The target was the TonB C-terminal domain-containing protein from Paremcibacter congregatus.

Target sequence: MMNIKHMIKIAVATALISLPFVSVNSASANEVADWQGKVGQKIAKKQIYPRSAMRKEIEGSAKIKVSIARTGEIKNFEMIEKTGHDVLDQEVPKLMDRLNPLPTPPASLTDDQLSFVMPISWRLQ

Starting nanobody, numbered sequentially along the chain: QVQLQESGGGLVQPGGSLRLSCAASGTTLSIWGMGWYRQAPGKERELVASILFDGLKIYAESVEGRFTISRDNVKNTLYLQMNSLKPEDTAMYYCRDYVTDSWGQGTQVTVSS

In silico complex, binder last:
Amino acid sequence: MMNIKHMIKIAVATALISLPFVSVNSASANEVADWQGKVGQKIAKKQIYPRSAMRKEIEGSAKIKVSIARTGEIKNFEMIEKTGHDVLDQEVPKLMDRLNPLPTPPASLTDDQLSFVMPISWRLQ
Amino acid sequence: QVQLQESGGGLVQPGGSLRLSCAASGTTLSIWGMGWYRQAPGKERELVASILFDGLKIYAESVEGRFTISRDNVKNTLYLQMNSLKPEDTAMYYCRDYVTDSWGQGTQVTVSS
Repeated sequence: MMNIKHMIKIAVATALISLPFVSVNSASANEVADWQGKVGQKIAKKQIYPRSAMRKEIEGSAKIKVSIARTGEIKNFEMIEKTGHDVLDQEVPKLMDRLNPLPTPPASLTDDQLSFVMPISWRLQ
Repeated sequence: QVQLQESGGGLVQPGGSLRLSCAASGTTLSIWGMGWYRQAPGKERELVASILFDGLKIYAESVEGRFTISRDNVKNTLYLQMNSLKPEDTAMYYCRDYVTDSWGQGTQVTVSS
């Protein structure tokens, strides 16, 4: 009994379950929220809807993985989800150039958090 | 110009529940970060919960496990489900859009026996 149960117990220990937990204190959470708000404000200010896309009523969304330095300088970016329209996809590198540098991130961001995903949308009302 | 309208506040007994709503209208940029703040009389406005543009949900320690923030991107509406309410949760609750730095007018939540 002890031998078989010890062997089964060892074999079961290989299961791996990952749950997304977010544990932050209030001061750090406020800093991150405010900083991301400032990033969003700059995106809104610098984003351009290409005239040809607007005339043809082309809409789309992209997800861009961005890595920044502690200064806010954009080190690299990758479109991990394209808009599905060349005219909008071609605007993304231009927008990244206009966004550089992003607002300086707070010191409370870890090195891993200096790589993040920015959603960008072109929507007509 | 984003316009924010909160609703769902009211008077509730301790242990009760309320669901706050914040309807956003205006620009098409509302898929970015939004949050709930509260201010009790004589106190500073404080963060309650946020959804950031990368999807991260952040809660103040005082409400973690009791409050749930959510967003319906089709309706451009931010929600705060408030369970196990305590007298300390009594405050004016405000919705904020981080991109435009816009605030709603607020909705009062009062928790008393």

All structures and binding outcomes here were computed, with no affinity measurements behind them.

## Candidate 1: positions 53 and 54

Mutating the nanobody's phenylalanine 53 to leucine and aspartate 54 to asparagine reduced predicted binding. In CDR2, Phe53 had packed against the target's Gln36, Val39, Phe116 and Pro119, while Asp54 had grazed Gln36 and Val117. The candidate had no reliable pose, and the effects of losing the ring and the charge could not be separated.

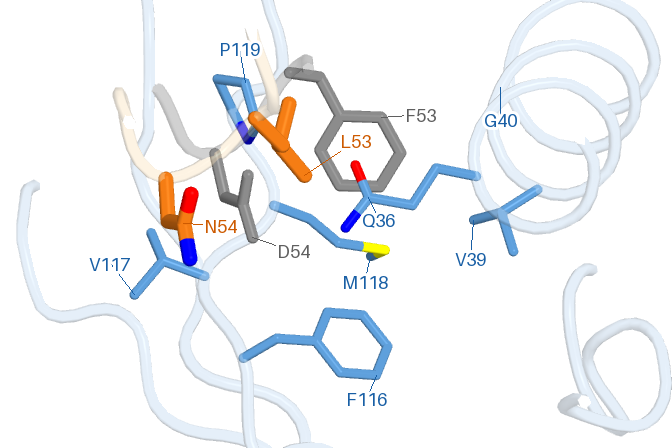
Phenylalanine 53 to leucine and aspartate 54 to asparagine, overlaid on the baseline pose near target Gln36, Phe116 and Pro119, with old side chains gray, new ones orange and target residues blue. In every panel, a dashed line is a polar contact in that particular model; only those that persist from model to model count as bonds in the text.

## Candidate 2: positions 99 and 101

With valine 99 to tyrosine and aspartate 101 to methionine, both in CDR3, the design underperformed in silico. Val99 had rested on the target's helix at Gly40, and Asp101 had brushed Gln41. No dependable pose emerged. A bulky ring may have fitted poorly so close to the helix, although either mutation could have been responsible.

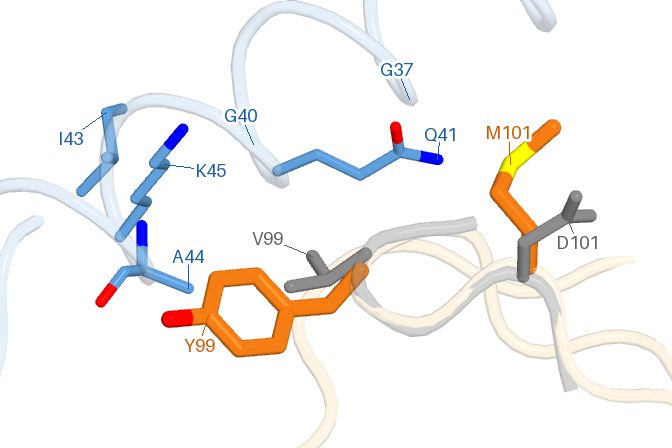
Valine 99 to tyrosine and aspartate 101 to methionine, overlaid on the baseline pose near target Gly40 and Gln41.

## Candidate 3: positions 57 and 58

Lysine 57 to valine with isoleucine 58 to asparagine scored far above the starting design and became the baseline. Both CDR2 positions lost contact: Val57 had no consistent partner where lysine had grazed target Val22, and Asn58 only brushed Ala29, against which isoleucine had packed. However, the pose shifted, adding hydrogen bonds from binder Tyr37 to target Asn30 and from the Phe53 backbone to target Gln36. The gain probably came from this repositioning and could not be assigned to either mutation.

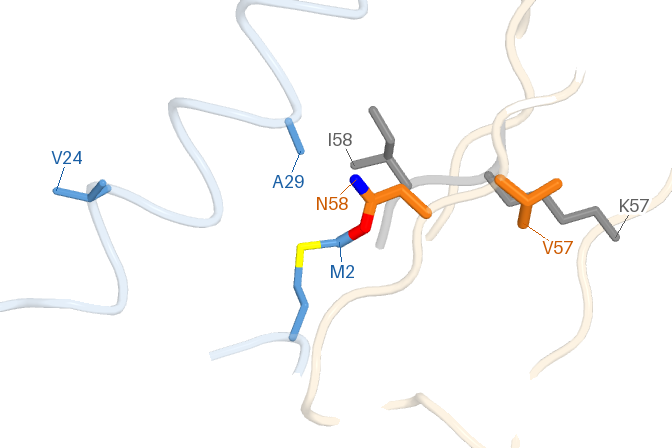
Lysine 57 to valine and isoleucine 58 to asparagine, with target Val24 and Ala29.

## Candidate 4: position 98

Changing tyrosine 98 to lysine made the modelled interaction much weaker. The CDR3 tyrosine had packed on target Ala33, and with lysine the complex could not be placed with confidence. A flexible, charged chain was presumably a poor substitute for a flat ring against this small nonpolar residue.

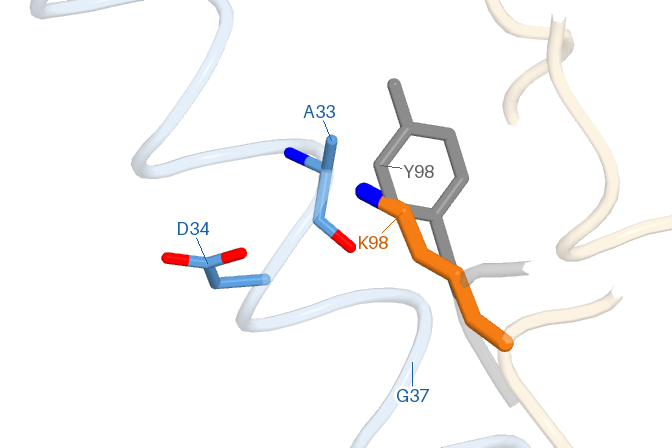
Tyrosine 98 to lysine, with target Ala33, Asp34 and Gly37.

## Candidate 5: position 54

Aspartate 54 to glutamine was expected to give a far weaker binder. Asp54 had only skimmed the target's Gln36, Phe116 and Val117, yet its replacement left no trustworthy pose. Such light contacts did not explain the drop, though the short side chain or its negative charge may have mattered.

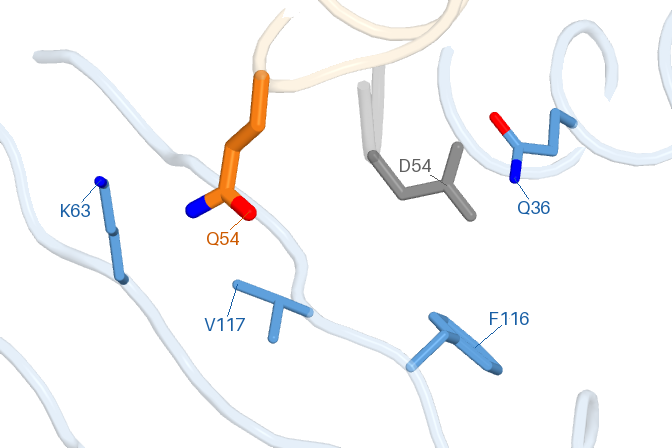
Aspartate 54 to glutamine, overlaid on the baseline pose near target Lys63, Phe116 and Val117.

## Candidate 6: position 98

The mutation of tyrosine 98 to phenylalanine scored below the baseline. The ring still packed on target Ala33, and in a shifted pose binder Trp32 gained contact with target Gly40. Taken with the lysine result, this suggested that both ring and hydroxyl helped, but the contacts revealed no role for the hydroxyl.

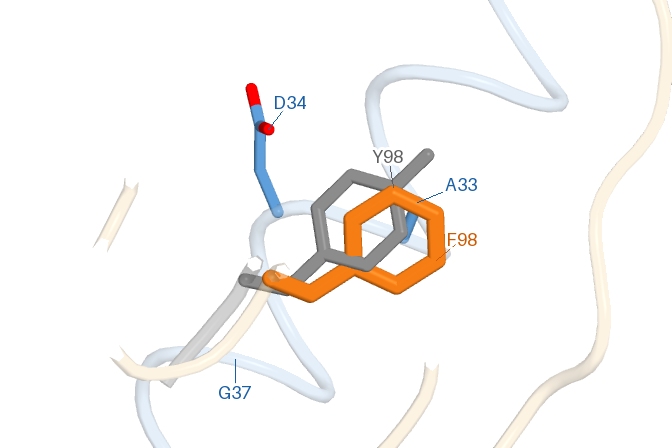
Tyrosine 98 to phenylalanine, with target Ala33, Asp34 and Gly37.

## Candidate 7: position 31

After isoleucine 31 to phenylalanine in CDR1, predicted binding was reduced. Both side chains packed on target Pro119, but the pose moved. The larger ring gained no new partner and may have nudged the loop out of a better fit.

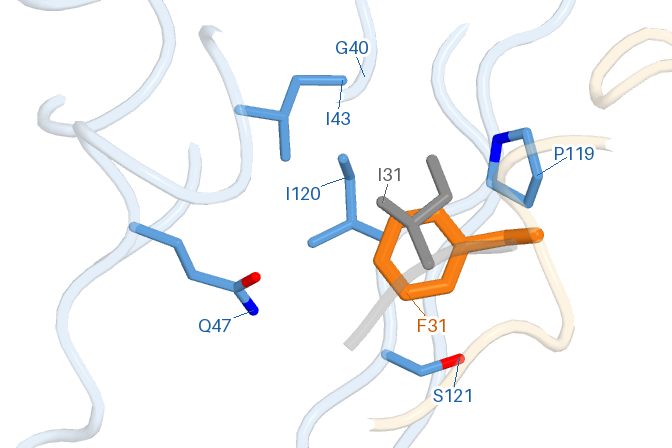
Isoleucine 31 to phenylalanine, with target Ile43, Pro119 and Ser121.

## Candidate 8: positions 31 and 53

Pairing isoleucine 31 to leucine with phenylalanine 53 to isoleucine weakened the modelled interaction sharply. Ile31 had lain against target Pro119, while Phe53 had packed on Gln36, Val39, Phe116 and Met118 and hydrogen-bonded to Gln36 through its backbone. No convincing pose remained. Both replacements were hydrophobic, which pointed to shape as the problem, at one site or both.

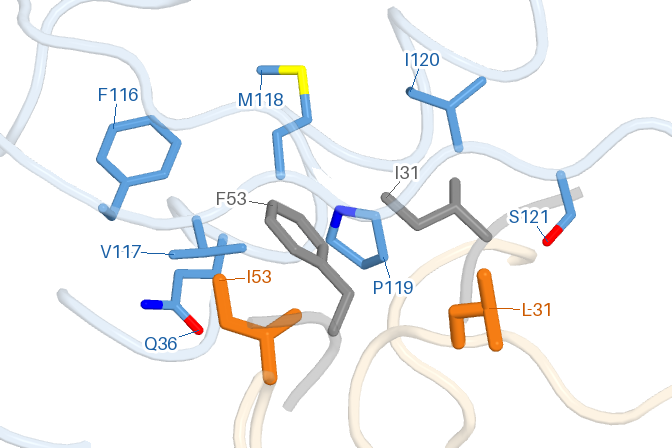
Isoleucine 31 to leucine and phenylalanine 53 to isoleucine, with target Gln36, Phe116 and Pro119.

## Candidate 9: position 58

Asparagine 58 to lysine underperformed badly in silico. Asn58 had made only glancing contact with target Ala29, and the lysine version had no well-defined pose. Extra length or positive charge may have been hard to accommodate, but the contacts offered no clear explanation.

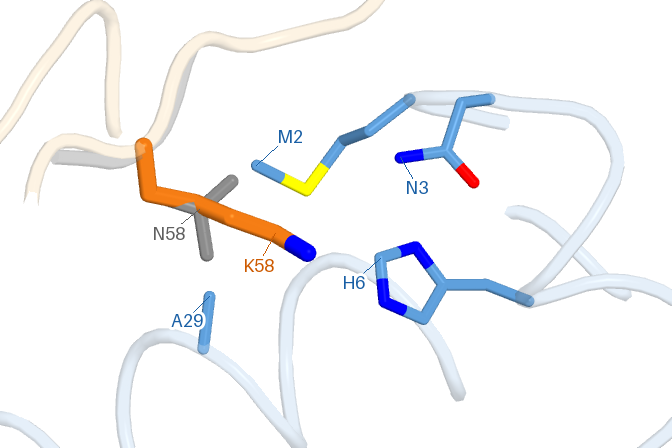
Asparagine 58 to lysine, overlaid on the baseline pose near target His6 and Ala29.

## Candidate 10: position 53

Predicted binding fell steeply with phenylalanine 53 to glutamine. The ring had occupied a largely nonpolar patch formed by target Val39, Phe116 and Met118 beside Gln36, and the candidate's placement was uncertain. Glutamine probably brought a polar group into this patch while still taking up considerable room.

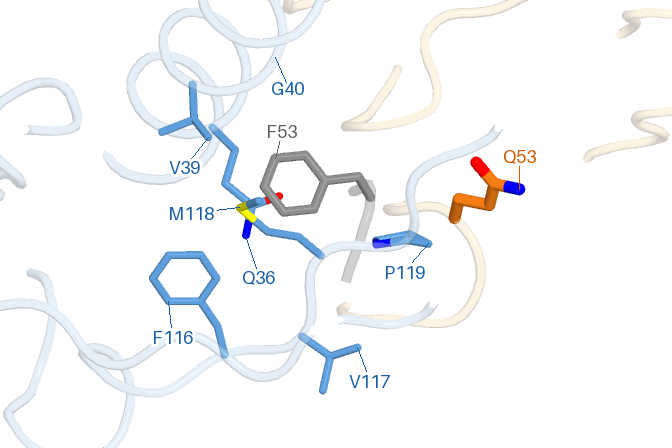
Phenylalanine 53 to glutamine, overlaid on the baseline pose near target Val39, Phe116 and Met118.

## Candidate 11: position 33

With glycine 33 to alanine, the modelled interaction became much stronger, and this candidate took over as the baseline. The CDR1 glycine had made no lasting contact, whereas alanine lightly touched target Gln36 in a shifted pose. That touch seemed too small to account for the gain. Alanine restricts the backbone more than glycine does, so it may have steadied the loop.

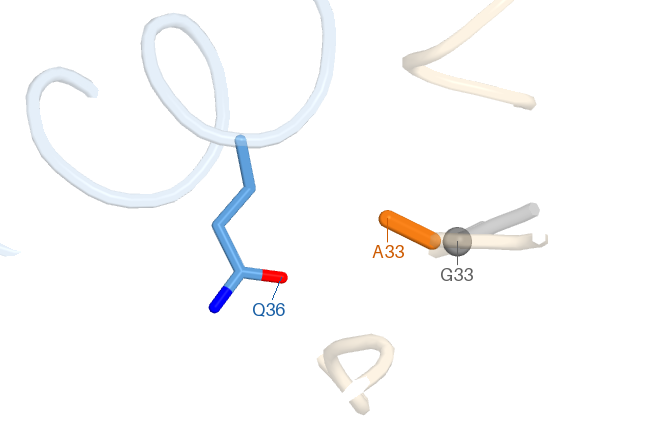
Glycine 33 to alanine, with target Gln36.

## Candidate 12: position 53

Mutating phenylalanine 53 to glycine improved predicted binding and was carried forward. Phe53 had packed on target Gln36, Val39, Phe116, Met118 and Pro119, with a backbone hydrogen bond to Gln36, while glycine merely grazed Val117 and Pro119. As the pose shifted, binder Leu29 gained packing on target Gln47, and binder Leu47 and Ser50 on target Ala33. The contacts of binder Tyr37 and Leu47 with target Asn30 were lost, as was that of Leu52 with Ala33. Removing the side chain apparently allowed a different seating, which leucine, isoleucine and glutamine may have been too bulky to reach.

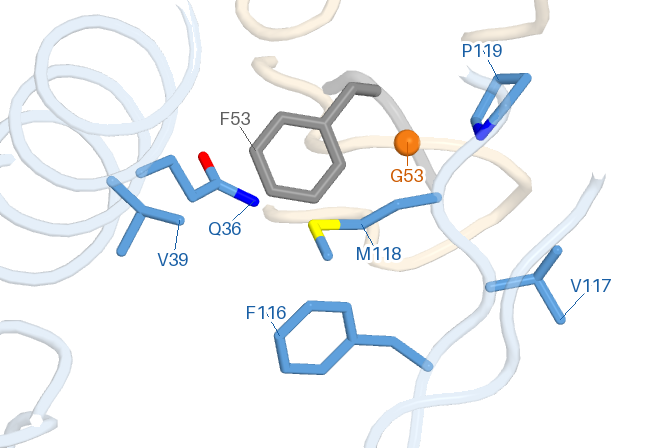
Phenylalanine 53 to glycine, with target Gln36, Phe116, Val117 and Pro119.

## Candidate 13: position 99

The candidate carrying valine 99 to leucine was expected to be a weaker binder. Its CDR3 packing moved from target Gly40 to Ala44, one helical turn along. Glycine leaves a shallow spot on a helix, which compact valine probably fitted better than a longer side chain.

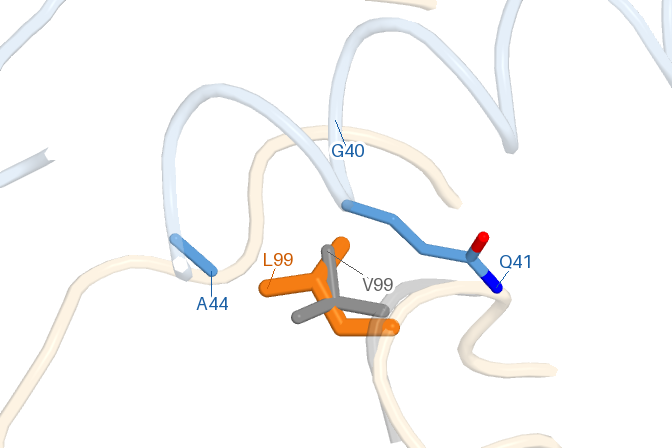
Valine 99 to leucine, with target Gly40, Gln41 and Ala44.

## Candidate 14: position 52

Leucine 52 to isoleucine left predicted binding essentially unchanged, and leucine was kept. In CDR2, Leu52 had packed on target Trp35, Gln36, Val39 and Phe116, whereas isoleucine reached only Gln36 and Val39. The site seemed to tolerate either branched hydrophobic residue, even without the aromatic contacts.

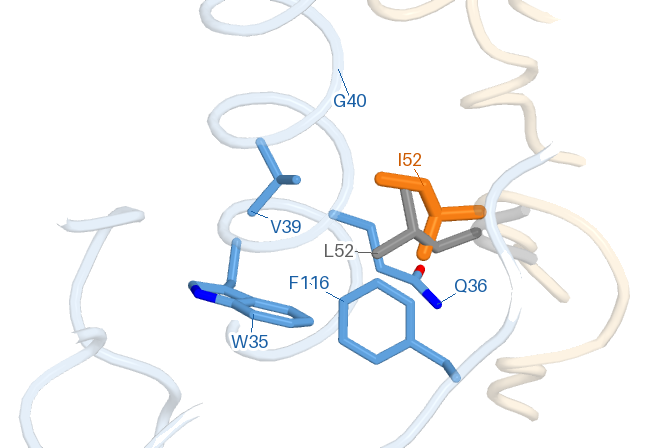
Leucine 52 to isoleucine, with target Trp35, Gln36, Val39 and Phe116.

## Candidate 15: position 50

Serine 50 to asparagine scored far below the baseline. Ser50 had packed on target Ala33 and hydrogen-bonded to Gln36, but asparagine lost the bond and only brushed Ala33. In the shifted pose, binder Leu47 left target Ala29 and Ala33, Leu29 traded target Gln47 for Ala44, and Trp32 picked up Gln36 and Val39. The amide was probably too large for a spot suited to a small hydroxyl.

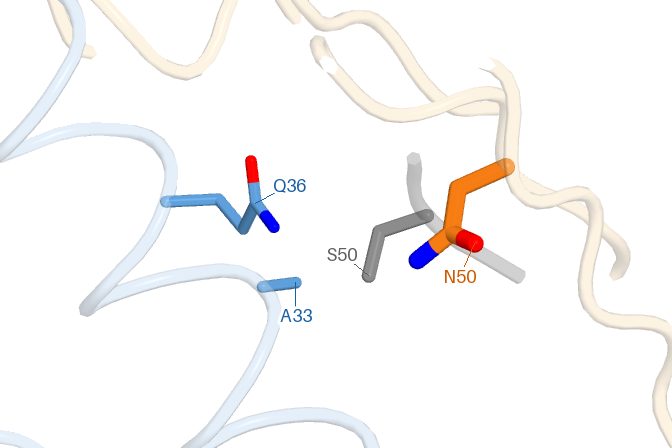
Serine 50 to asparagine, with target Ala33 and Gln36.

## Candidate 16: positions 29 and 53

Together, leucine 29 to isoleucine and glycine 53 to arginine greatly reduced predicted binding. In CDR1, packing on target Gln47 faded to a light touch. Arg53 packed on Pro119, which glycine had only grazed, but binder Leu52 lost target Trp35, and Asp54 lost both its salt bridge to target Lys63 and its backbone hydrogen bond to Val117. Arginine may have pushed CDR2 off the target's strand, although neither mutation was tested alone.

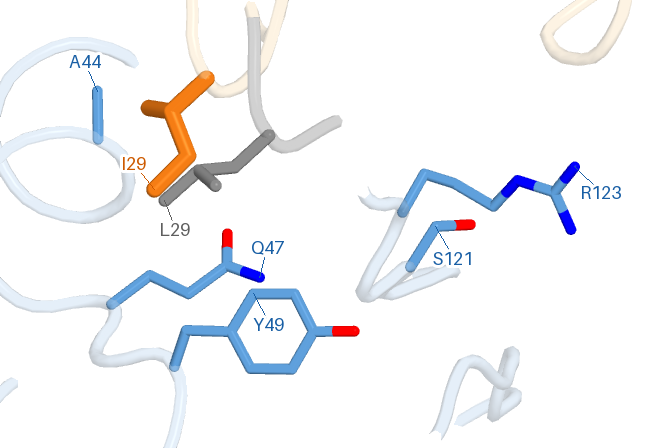
The leucine 29 to isoleucine mutation, with target Ala44, Gln47 and Arg123.

## What the target favored

The best design was candidate 12, which combined glycine 33 to alanine, phenylalanine 53 to glycine, lysine 57 to valine and isoleucine 58 to asparagine. It far outperformed the starting nanobody in silico, with a confidently modelled interface.

Final sequence: QVQLQESGGGLVQPGGSLRLSCAASGTTLSIWAMGWYRQAPGKERELVASILGDGLVNYAESVEGRFTISRDNVKNTLYLQMNSLKPEDTAMYYCRDYVTDSWGQGTQVTVSS

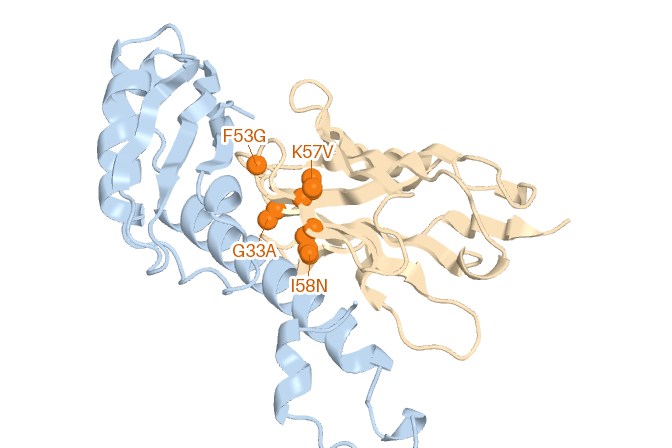
The final complex, with the target pale blue, the binder pale orange and side chains that differ from the start as orange spheres.

The predictions favored a binder spanning the target's helical face from Ala29 to Gln47 and the strand from Phe116 to Ile120. Hydrophobic side chains carried much of the interface. Binder Trp32 packed on target Ile43, Ala44, Gln47, Pro119 and Ile120 and hydrogen-bonded to the Pro119 backbone. Binder Leu52 and Leu56 covered target Trp35 and Phe116, Leu47 covered Ala29 and Ala33, and Leu29 met Gln47. In CDR3, tyrosine was preferred at 98, lying on target Gly37 with a backbone hydrogen bond to Gln41, and compact valine at 99, over Gly40.

Short polar side chains suited the other anchors. Binder Ser50 hydrogen-bonded to target Gln36 and Asn58 to the Ala29 backbone, while Asp54 paired with target Lys63 and bonded backbone to backbone with Val117. At the edge, framework Glu61 hydrogen-bonded to target Asn25.

The models also preferred alanine at binder position 33 and glycine at 53, even though phenylalanine at 53 had touched more of the target. They disfavored larger side chains at 31, 50, 54 and 99, lysine at 58 or 98, phenylalanine at 98 and glutamine at 53.